Substitutions in a minibinder against a Desulfovibrio DUF3168 domain-containing protein

The target was a DUF3168 domain-containing protein from Desulfovibrio.

Target sequence: MILELLTELEVFLQQALATVPLPSPERGAGELAPARVFLGAIPRTTEEHKAFPCAVLRWQKGEDTEEDSSETVDILLGVYSPAGLDIAETWIAVLVGRLRRLLLEHRCLGKWEMELPLTSAKPDPEKQQERFHIATISTQWRRTLPSDPVMEA

Starting binder sequence: SNYKSFYSDKIDAEDEEKIEEILDNLAEEGYDVLGYVALKSENGEYVTAFVRKDGKLLALRIPVPEGKIAQEVPLPEDVDVDELVEDIAELNQ

Computed backbone of the complex, before any changes:
């Protein structure tokens, strides 16, 4: 179940982020590129700043009841900005705003329905790295479990 | 004001008049100011002004109190500036 949801979210993010070119200074001054989408984490073989701009889908927890399943998935968004004045904060806000509005407009992915509240936050200020601009959108998804067809007939 | 704005509670109240002066100067230089945020970083206070000039939507980073445009960055043309200011406010509270 969680792999199906993560696959649906990955496709959703790839499509949504393809229309938002973001600062990509590792490609050259003034270069813009869509964020890359990763499941779980940025690959360890990639220098951290070279993976930016990025979106990381991170499963947090799941719960099954007799009637439904629920999954919590965080979307971590990141933009890297070299030293100097830091414009990436504006781009993170653009990205967060767009994803929130798309998620609120399209609350269903396959058999999963997103629950409210939809929340977003920046990291703890004490843990912020200079140049790395991160925001997290926390999503919660629910689906009904299939009923026994023999019992319903 | 005629546009959406946000001031972080970390901004010195004494600097609000200077920020209004900065915005007036932008208008005199031909920028159509659509909204702004005033924030504080490790490097001091700054304004990010969202403006249109020559048909392009831009974000201008302006240190306070100096008032000189330090960075100019294009924004996607379909960005709603009022919504962007609200999003920045939520992220900085």
């Amino acid at each position: 179940m969680i792999l199906e949801l993560l696959t649906e979210l990955e496709v959703f993010l790839q499509q949504a982020l393809a229309t938002v070119p973001l600062p990509s200074p590792e490609r050259g001054a003034g270069e813009l590129a869509p964020a890359r989408v990763f499941l779980g984490a940025i690959p360890r073989t990639t220098e951290e700043h070279k993976a930016f701009p990025c979106a990381v889908l991170r499963w947090q927890k799941g719960e099954d009841t007799e009637e439904d399943s629920s999954e919590t998935v965080d979307i971590l968004l990141g933009v890297y900005s070299p030293a100097g004045l830091d414009i990436a904060e504006t781009w993170i806000a653009v990205l967060v705003g767009r994803l929130r509005r798309l998620l609120l407009e399209h609350r269903c992915l396959g058999k999963w329905e997103m629950e409210l509240p939809l929340t977003s936050a920046k990291p703890d200020p004490e843990k912020q790295q200079e140049r790395f601009h991160i925001a997290t959108i926390s999503t919660q998804w629910r689906r009904t479990l299939p009923s026994d067809p023999v019992m319903e007939a | 004001s005629n546009y959406k704005s946000f001031y972080s509670d970390k901004i010195d109240a004494e600097d609000e008049e200077k920020i209004e002066e900065i915005l007036d100067n932008l208008a005199e230089e031909g920028y159509d100011v659509l909204g702004y945020v005033a924030l504080k970083s490790e490097n001091g206070e700054y304004v990010t002004a969202f403006v249109r000039k020559d048909g392009k939507l831009l974000a201008l980073r302006i240190p306070v109190p100096e008032g000189k445009i330090a960075q100019e960055v294009p924004l996607p043309e379909d960005v709603d500036v009022d919504e962007l200011v609200e999003d920045i406010a939520e992220l900085n509270q």

All structures and changes in binding were computed, not measured.

Trial 1. The starting design served as the first template and received E to R at position 83, in helix 2. The glutamate had rested against target R101 and formed a salt bridge with it. The substitution rendered the binder less potent in the prediction. R83 found no lasting partner, and the salt bridge from binder D87 to target R101 disappeared, as did the hydrogen bond from binder N92 to target K122. A positive charge facing a target arginine was probably repelled.

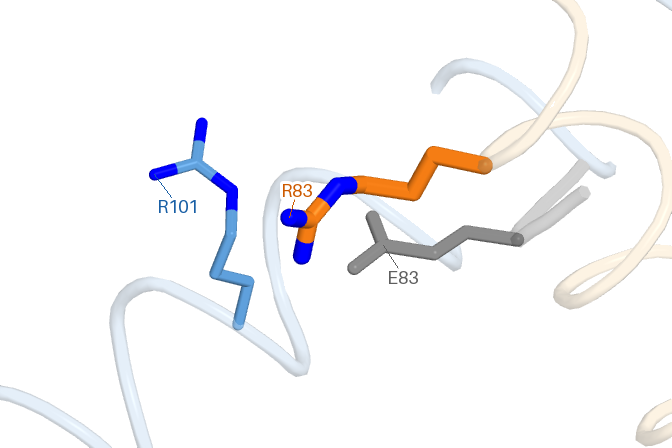
E to R at position 83 near target R101, with the old side chain in gray, the new one in orange and the target in blue. In every panel, a dashed line is a polar contact in that particular model; the text counts only contacts that most of the models share.

Trial 2. Three substitutions were combined: F to W at position 50 (strand 3), Q to E at position 71 (strand 5) and L to S at position 84 (helix 2). On the target, the phenylalanine had touched T90, the glutamine I87, and the leucine A93 and V94. The variant was predicted to associate far less readily than the template. It could not be placed reliably, so contacts offered no explanation, although serine may have removed useful hydrophobic packing.

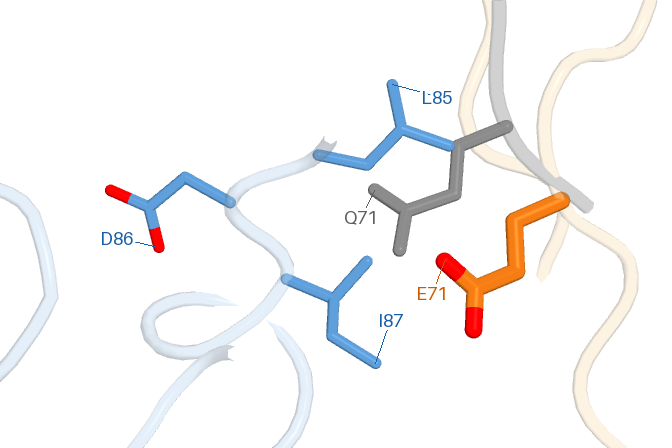
Q to E at position 71, with target L85, D86 and I87.

Trial 3. The substitution was E to N at position 42, a loop site whose negative charge had lain close to that of target E130. The binder bearing it performed like the template in the prediction, and the template was kept. N42 made no persistent contact, and the repulsion it removed had presumably cost little.

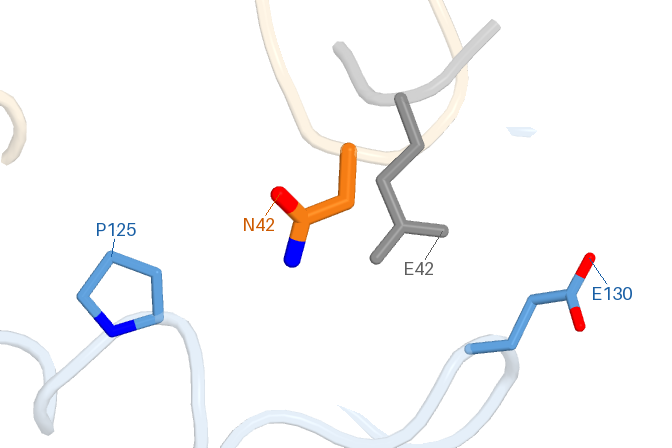
E to N at position 42, with target P125 and E130.

Trial 4. Q to V at position 71 and P to I at position 74, both in strand 5, accompanied L to Y at position 91, in helix 2. The glutamine had contacted target I87, the proline had grazed target W91, and the leucine had nestled among target A93, V96, A121 and K122. Relative to the template, predicted binding deteriorated sharply. No dependable complex emerged. Tyrosine may have been too bulky for the leucine's site, but its effect was not isolated.

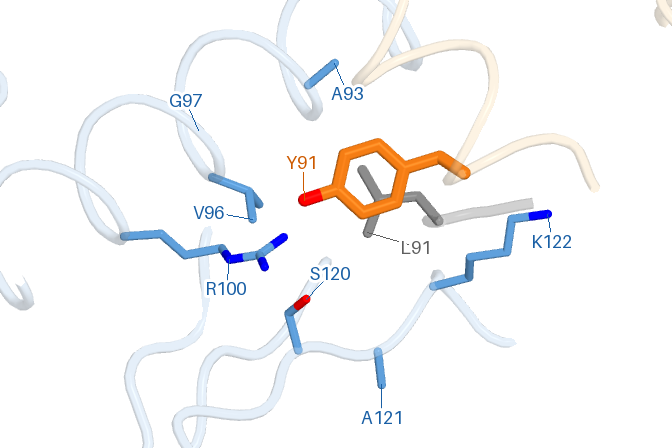
L to Y at position 91, with target residues including A93, V96, A121 and K122.

Trial 5. E to D at position 42, in the loop, was combined with D to S at position 87 and I to V at position 88, in helix 2. The glutamate had sat near target E130, the aspartate had formed salt bridges with target R100 and R101, and the isoleucine had touched target A93. The variant was expected to bind far less avidly than the template. Its placement was uncertain. Losing the charge and trimming the hydrophobic side chain could both have weakened the helix's hold.

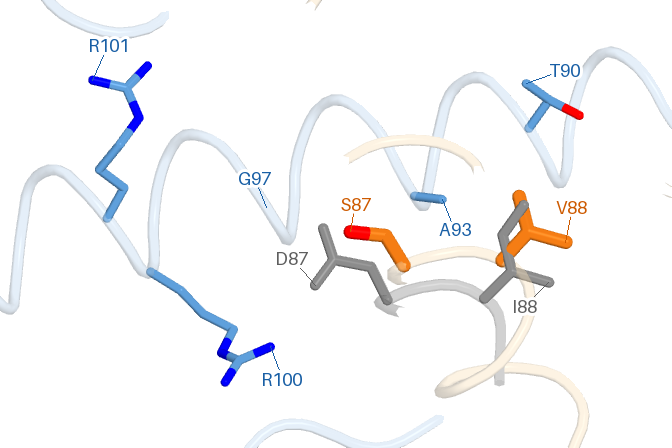
D to S at position 87 and I to V at position 88, with target T90, A93, G97, R100 and R101.

Trial 6. Q to E at position 71 was tested alone, replacing the strand 5 amide that lay against target I87. The computed result pointed to a loss in affinity, and the starting design remained the template. With no reliable bound structure, the cause stayed unresolved. One possibility was that, in this template, the new charge came too near target D86.

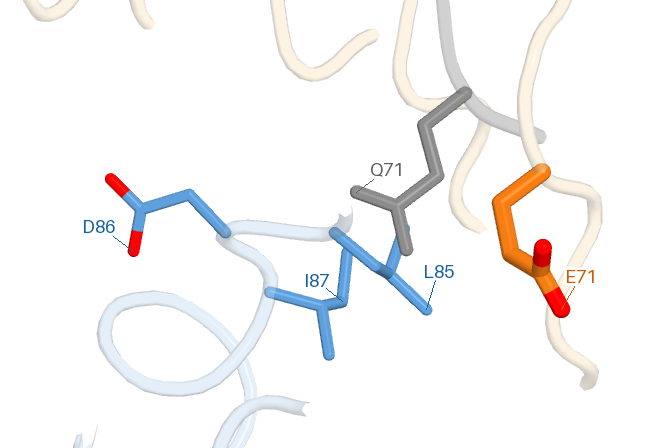
Q to E at position 71, beside target L85, D86 and I87.

Trial 7. The substitution was L to R at position 39, in strand 2, where the leucine had only brushed target E89. It rendered the binder more potent in the prediction, and this variant became the template. R39 lay along target E89 and formed a salt bridge with it. Binder I88 also reached that glutamate, and binder E42 no longer sat close to target E130. The gain probably came from giving an acidic target residue a partner of opposite charge.

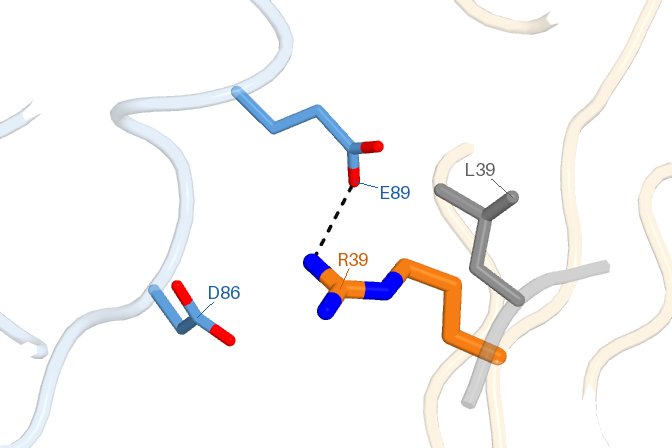
L to R at position 39, with target D86 and E89.

Trial 8. L to G at position 91 removed the helix 2 side chain that had contacted target A93, V96, A121 and K122. The variant was predicted to associate far less readily than the template, and no trustworthy binding arrangement was found. Glycine cannot fill a hydrophobic site and tends to destabilize helices, so both packing and local structure may have suffered.

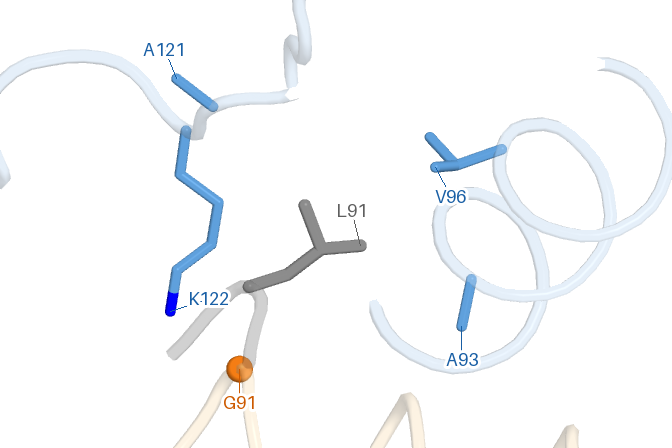
L to G at position 91, with target A93, V96, A121 and K122.

Trial 9. This trial joined R to E at position 61 (strand 4), V to I at position 73 (strand 5) and L to I at position 91 (helix 2). The arginine had touched target I87 and held target D86 through a salt bridge and a hydrogen bond to its backbone. The valine had contacted target I87 and W91, and the leucine target A93, V96, A121 and K122. In the prediction, the binder bearing these substitutions underperformed the template by a wide margin. E61 merely skimmed target L85 and I87, I73 kept only target W91, and I91 touched target A93 and made a backbone hydrogen bond to target K122. Binder E83 and D87 lost salt bridges to target R101 and R100, respectively, and binder I88 left target E89. Charge reversal beside target D86 and poorer hydrophobic fit were both plausible causes.

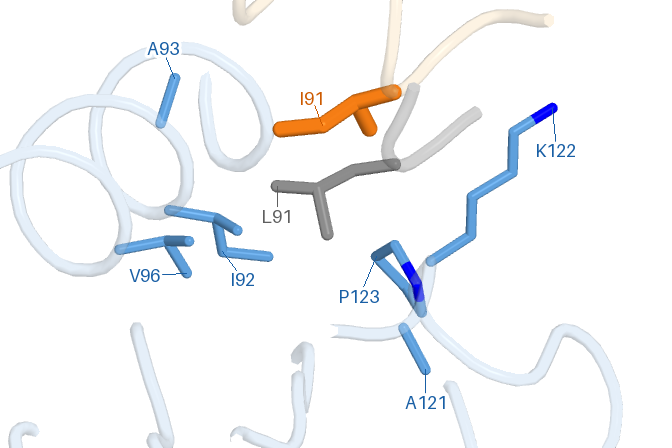
L to I at position 91, with target I92, A93, V96, A121, K122 and P123.

Trial 10. R to K at position 61 replaced the same strand 4 arginine, which had engaged target D86 and I87. Relative to the template, predicted binding improved, and K61 was carried forward alongside R39. The lysine exchanged the arginine's contacts for a hydrogen bond to the backbone of target A83. Binder R39 stopped lying against target E89 but kept the salt bridge. These contacts did not readily explain the gain, though a smaller positive group may have fitted better beside the target loop.

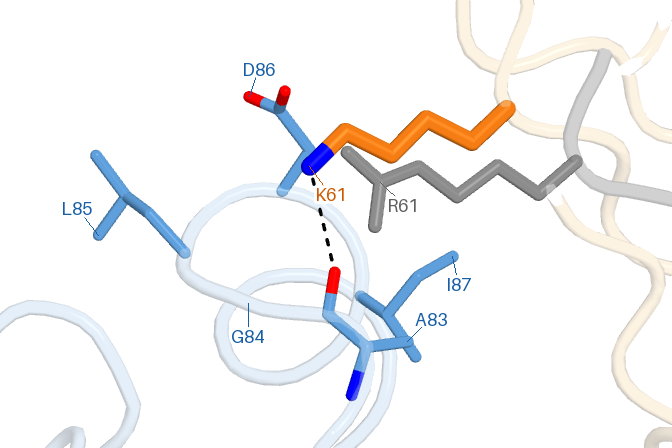
R to K at position 61, with target A83, G84, L85, D86 and I87.

Trial 11. F to H at position 50, in strand 3, came with A to L at position 59 and K to F at position 61, in strand 4. The original phenylalanine had rested on target T90, the alanine had lightly touched target I87, and the lysine had bonded to the backbone of target A83. The variant was expected to bind much less avidly than the template, and its orientation on the target was unreliable. F61 could not supply the lysine's hydrogen bond, and the larger strand 4 side chains may have crowded the interface.

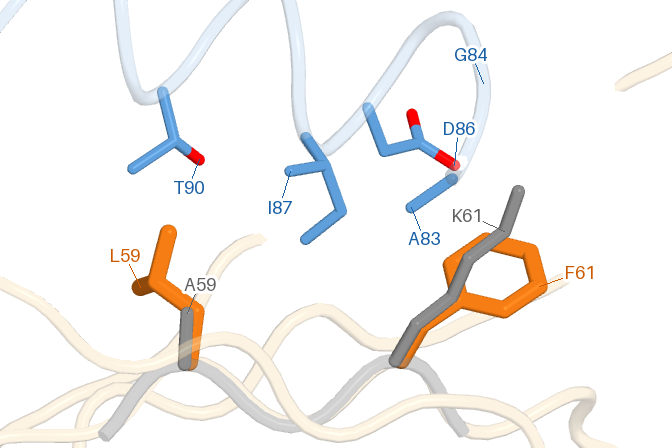
K to F at position 61 and A to L at position 59, laid onto the template's pose, with target A83, G84, D86, I87 and T90.

Trial 12. The substitutions were E to K at position 17 (helix 1), F to Y at position 50 (strand 3) and Q to E at position 71 (strand 5). Binder E17 had made no stable contact, the phenylalanine had touched target T90, and the glutamine by now lay against target A83. The computed result indicated a gain in affinity, and all three entered the template. Y50 stayed against target T90 and added a hydrogen bond to it, while binder L75 also reached that threonine. K17 remained unengaged, and E71 still touched target A83. The tyrosine hydroxyl was a plausible contributor, but no variant isolated it. E71 had been unfavorable alone in trial 6, so either its changed surroundings accommodated it or the other substitutions outweighed its cost.

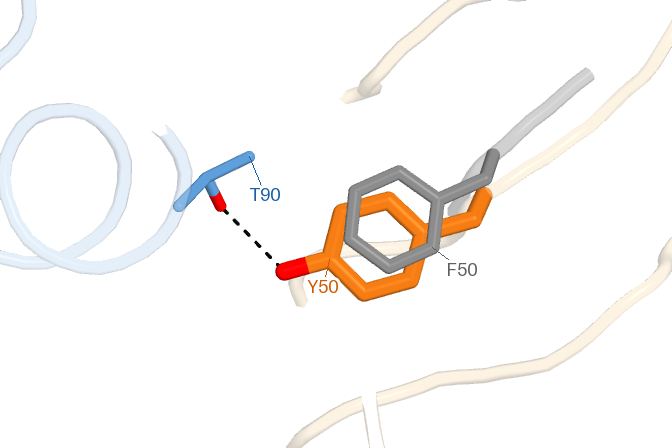
F to Y at position 50, with target T90.

Trial 13. V to A at position 79 shortened a loop side chain that had rested on target V94. This rendered the binder far less potent in the prediction. A79 had no lasting contact, binder E71 and L75 parted from target A83 and T90, respectively, and binder R39 was no longer near the like charge of target K122. Such scattered changes suggested that the valine helped to seat the binder as a whole.

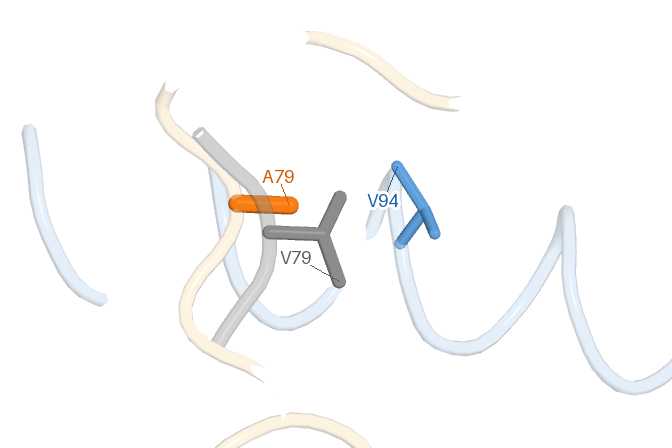
V to A at position 79, with target V94.

Trial 14. R to F at position 39 (strand 2), T to Q at position 48 (strand 3) and E to Y at position 90 (helix 2) were made together. The arginine had paired with target E89 while lying near target K122, the threonine had grazed target D86, I87 and T90, and the glutamate had paired with target R100. The variant was predicted to associate far less readily than the template. F39 leaned on target E89, Q48 touched target I87 and hydrogen-bonded to target T90, and Y90 lay against target R100 and S120, bonding to the serine's backbone. Binder K61 switched from target A83 to a salt bridge with target D86, and binder E83 met target R101, while binder E71 and V73 lost target A83 and W91, respectively. The new contacts may not have compensated for the salt bridges surrendered at positions 39 and 90.

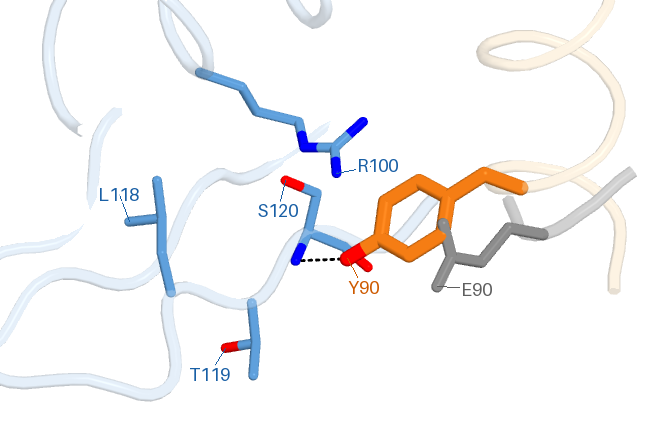
E to Y at position 90, with target R100, L118, T119 and S120.

Trial 15. F to S at position 6 (strand 1) was combined with E to S at position 71 (strand 5) and L to M at position 91 (helix 2). The phenylalanine had lacked a stable target contact, the glutamate had touched target A83, and the leucine had met target A93, S120, A121 and K122. The binder bearing these substitutions underperformed the template in the prediction. Neither serine engaged the target steadily, and M91 retained only target A93 and K122, although binder P76 reached target V20 and binder R39 was no longer close to target K122. Reduced packing at positions 71 and 91 was a likely cause, but an effect of S6 on the fold could not be excluded.

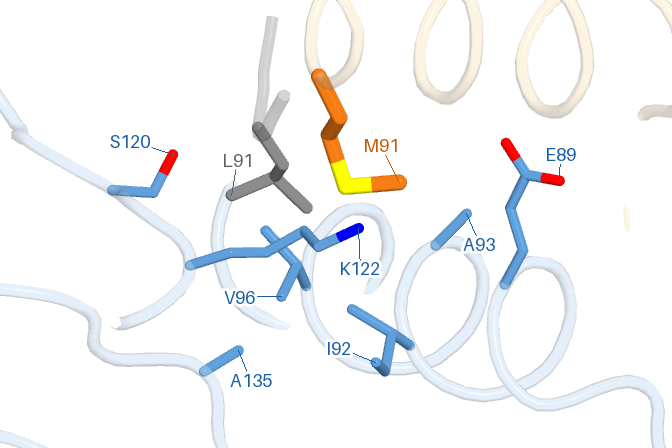
L to M at position 91, with target residues including A93, V96, S120 and K122.

The best design came from trial 12 and differed from the start by K17, R39, Y50, K61 and E71. It was predicted to bind far better than the starting design, and its interface was modelled with confidence.

Final binder sequence: SNYKSFYSDKIDAEDEKKIEEILDNLAEEGYDVLGYVARKSENGEYVTAYVRKDGKLLALKIPVPEGKIAEEVPLPEDVDVDELVEDIAELNQ

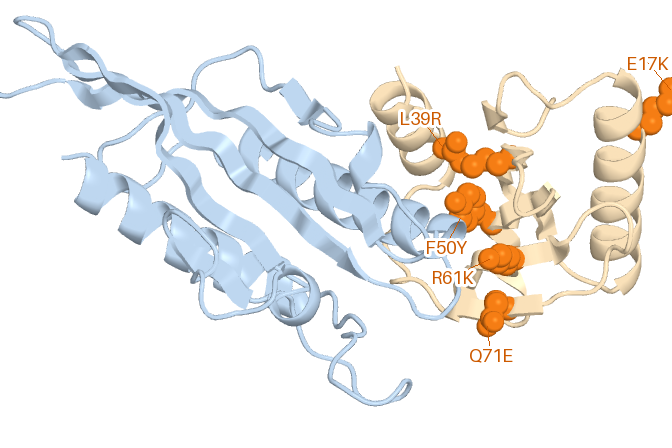
The final complex, with the target in pale blue, the binder in pale orange and the side chains that differ from the start as orange spheres.

Overall, the predictions favored hydrophobic side chains along the target helix bearing I87, T90, W91, A93 and V94. Binder V73, L75, P76, V79, L84, I88 and L91 supplied them. The evidence was clearest for valine at position 79 and leucine at position 91, where shrinking either alone caused a large predicted loss. Tyrosine, isoleucine and methionine at position 91 also appeared only in poorer variants, though always with other substitutions.

Around this core, the predictions favored complementary charges and hydrogen bonds: arginine at binder position 39 for target E89, and lysine at position 61 for the backbone of target A83. Tyrosine at position 50 suited target T90, though it was tested only in combination. Acidic binder residues faced the target's arginines, with D78 at R98 and both D87 and E90 at R100. The predictions argued against arginine at binder position 83 and, on the weaker evidence of combined substitutions, against an acidic or aromatic residue at position 61 or giving up the charges at positions 39, 87 and 90.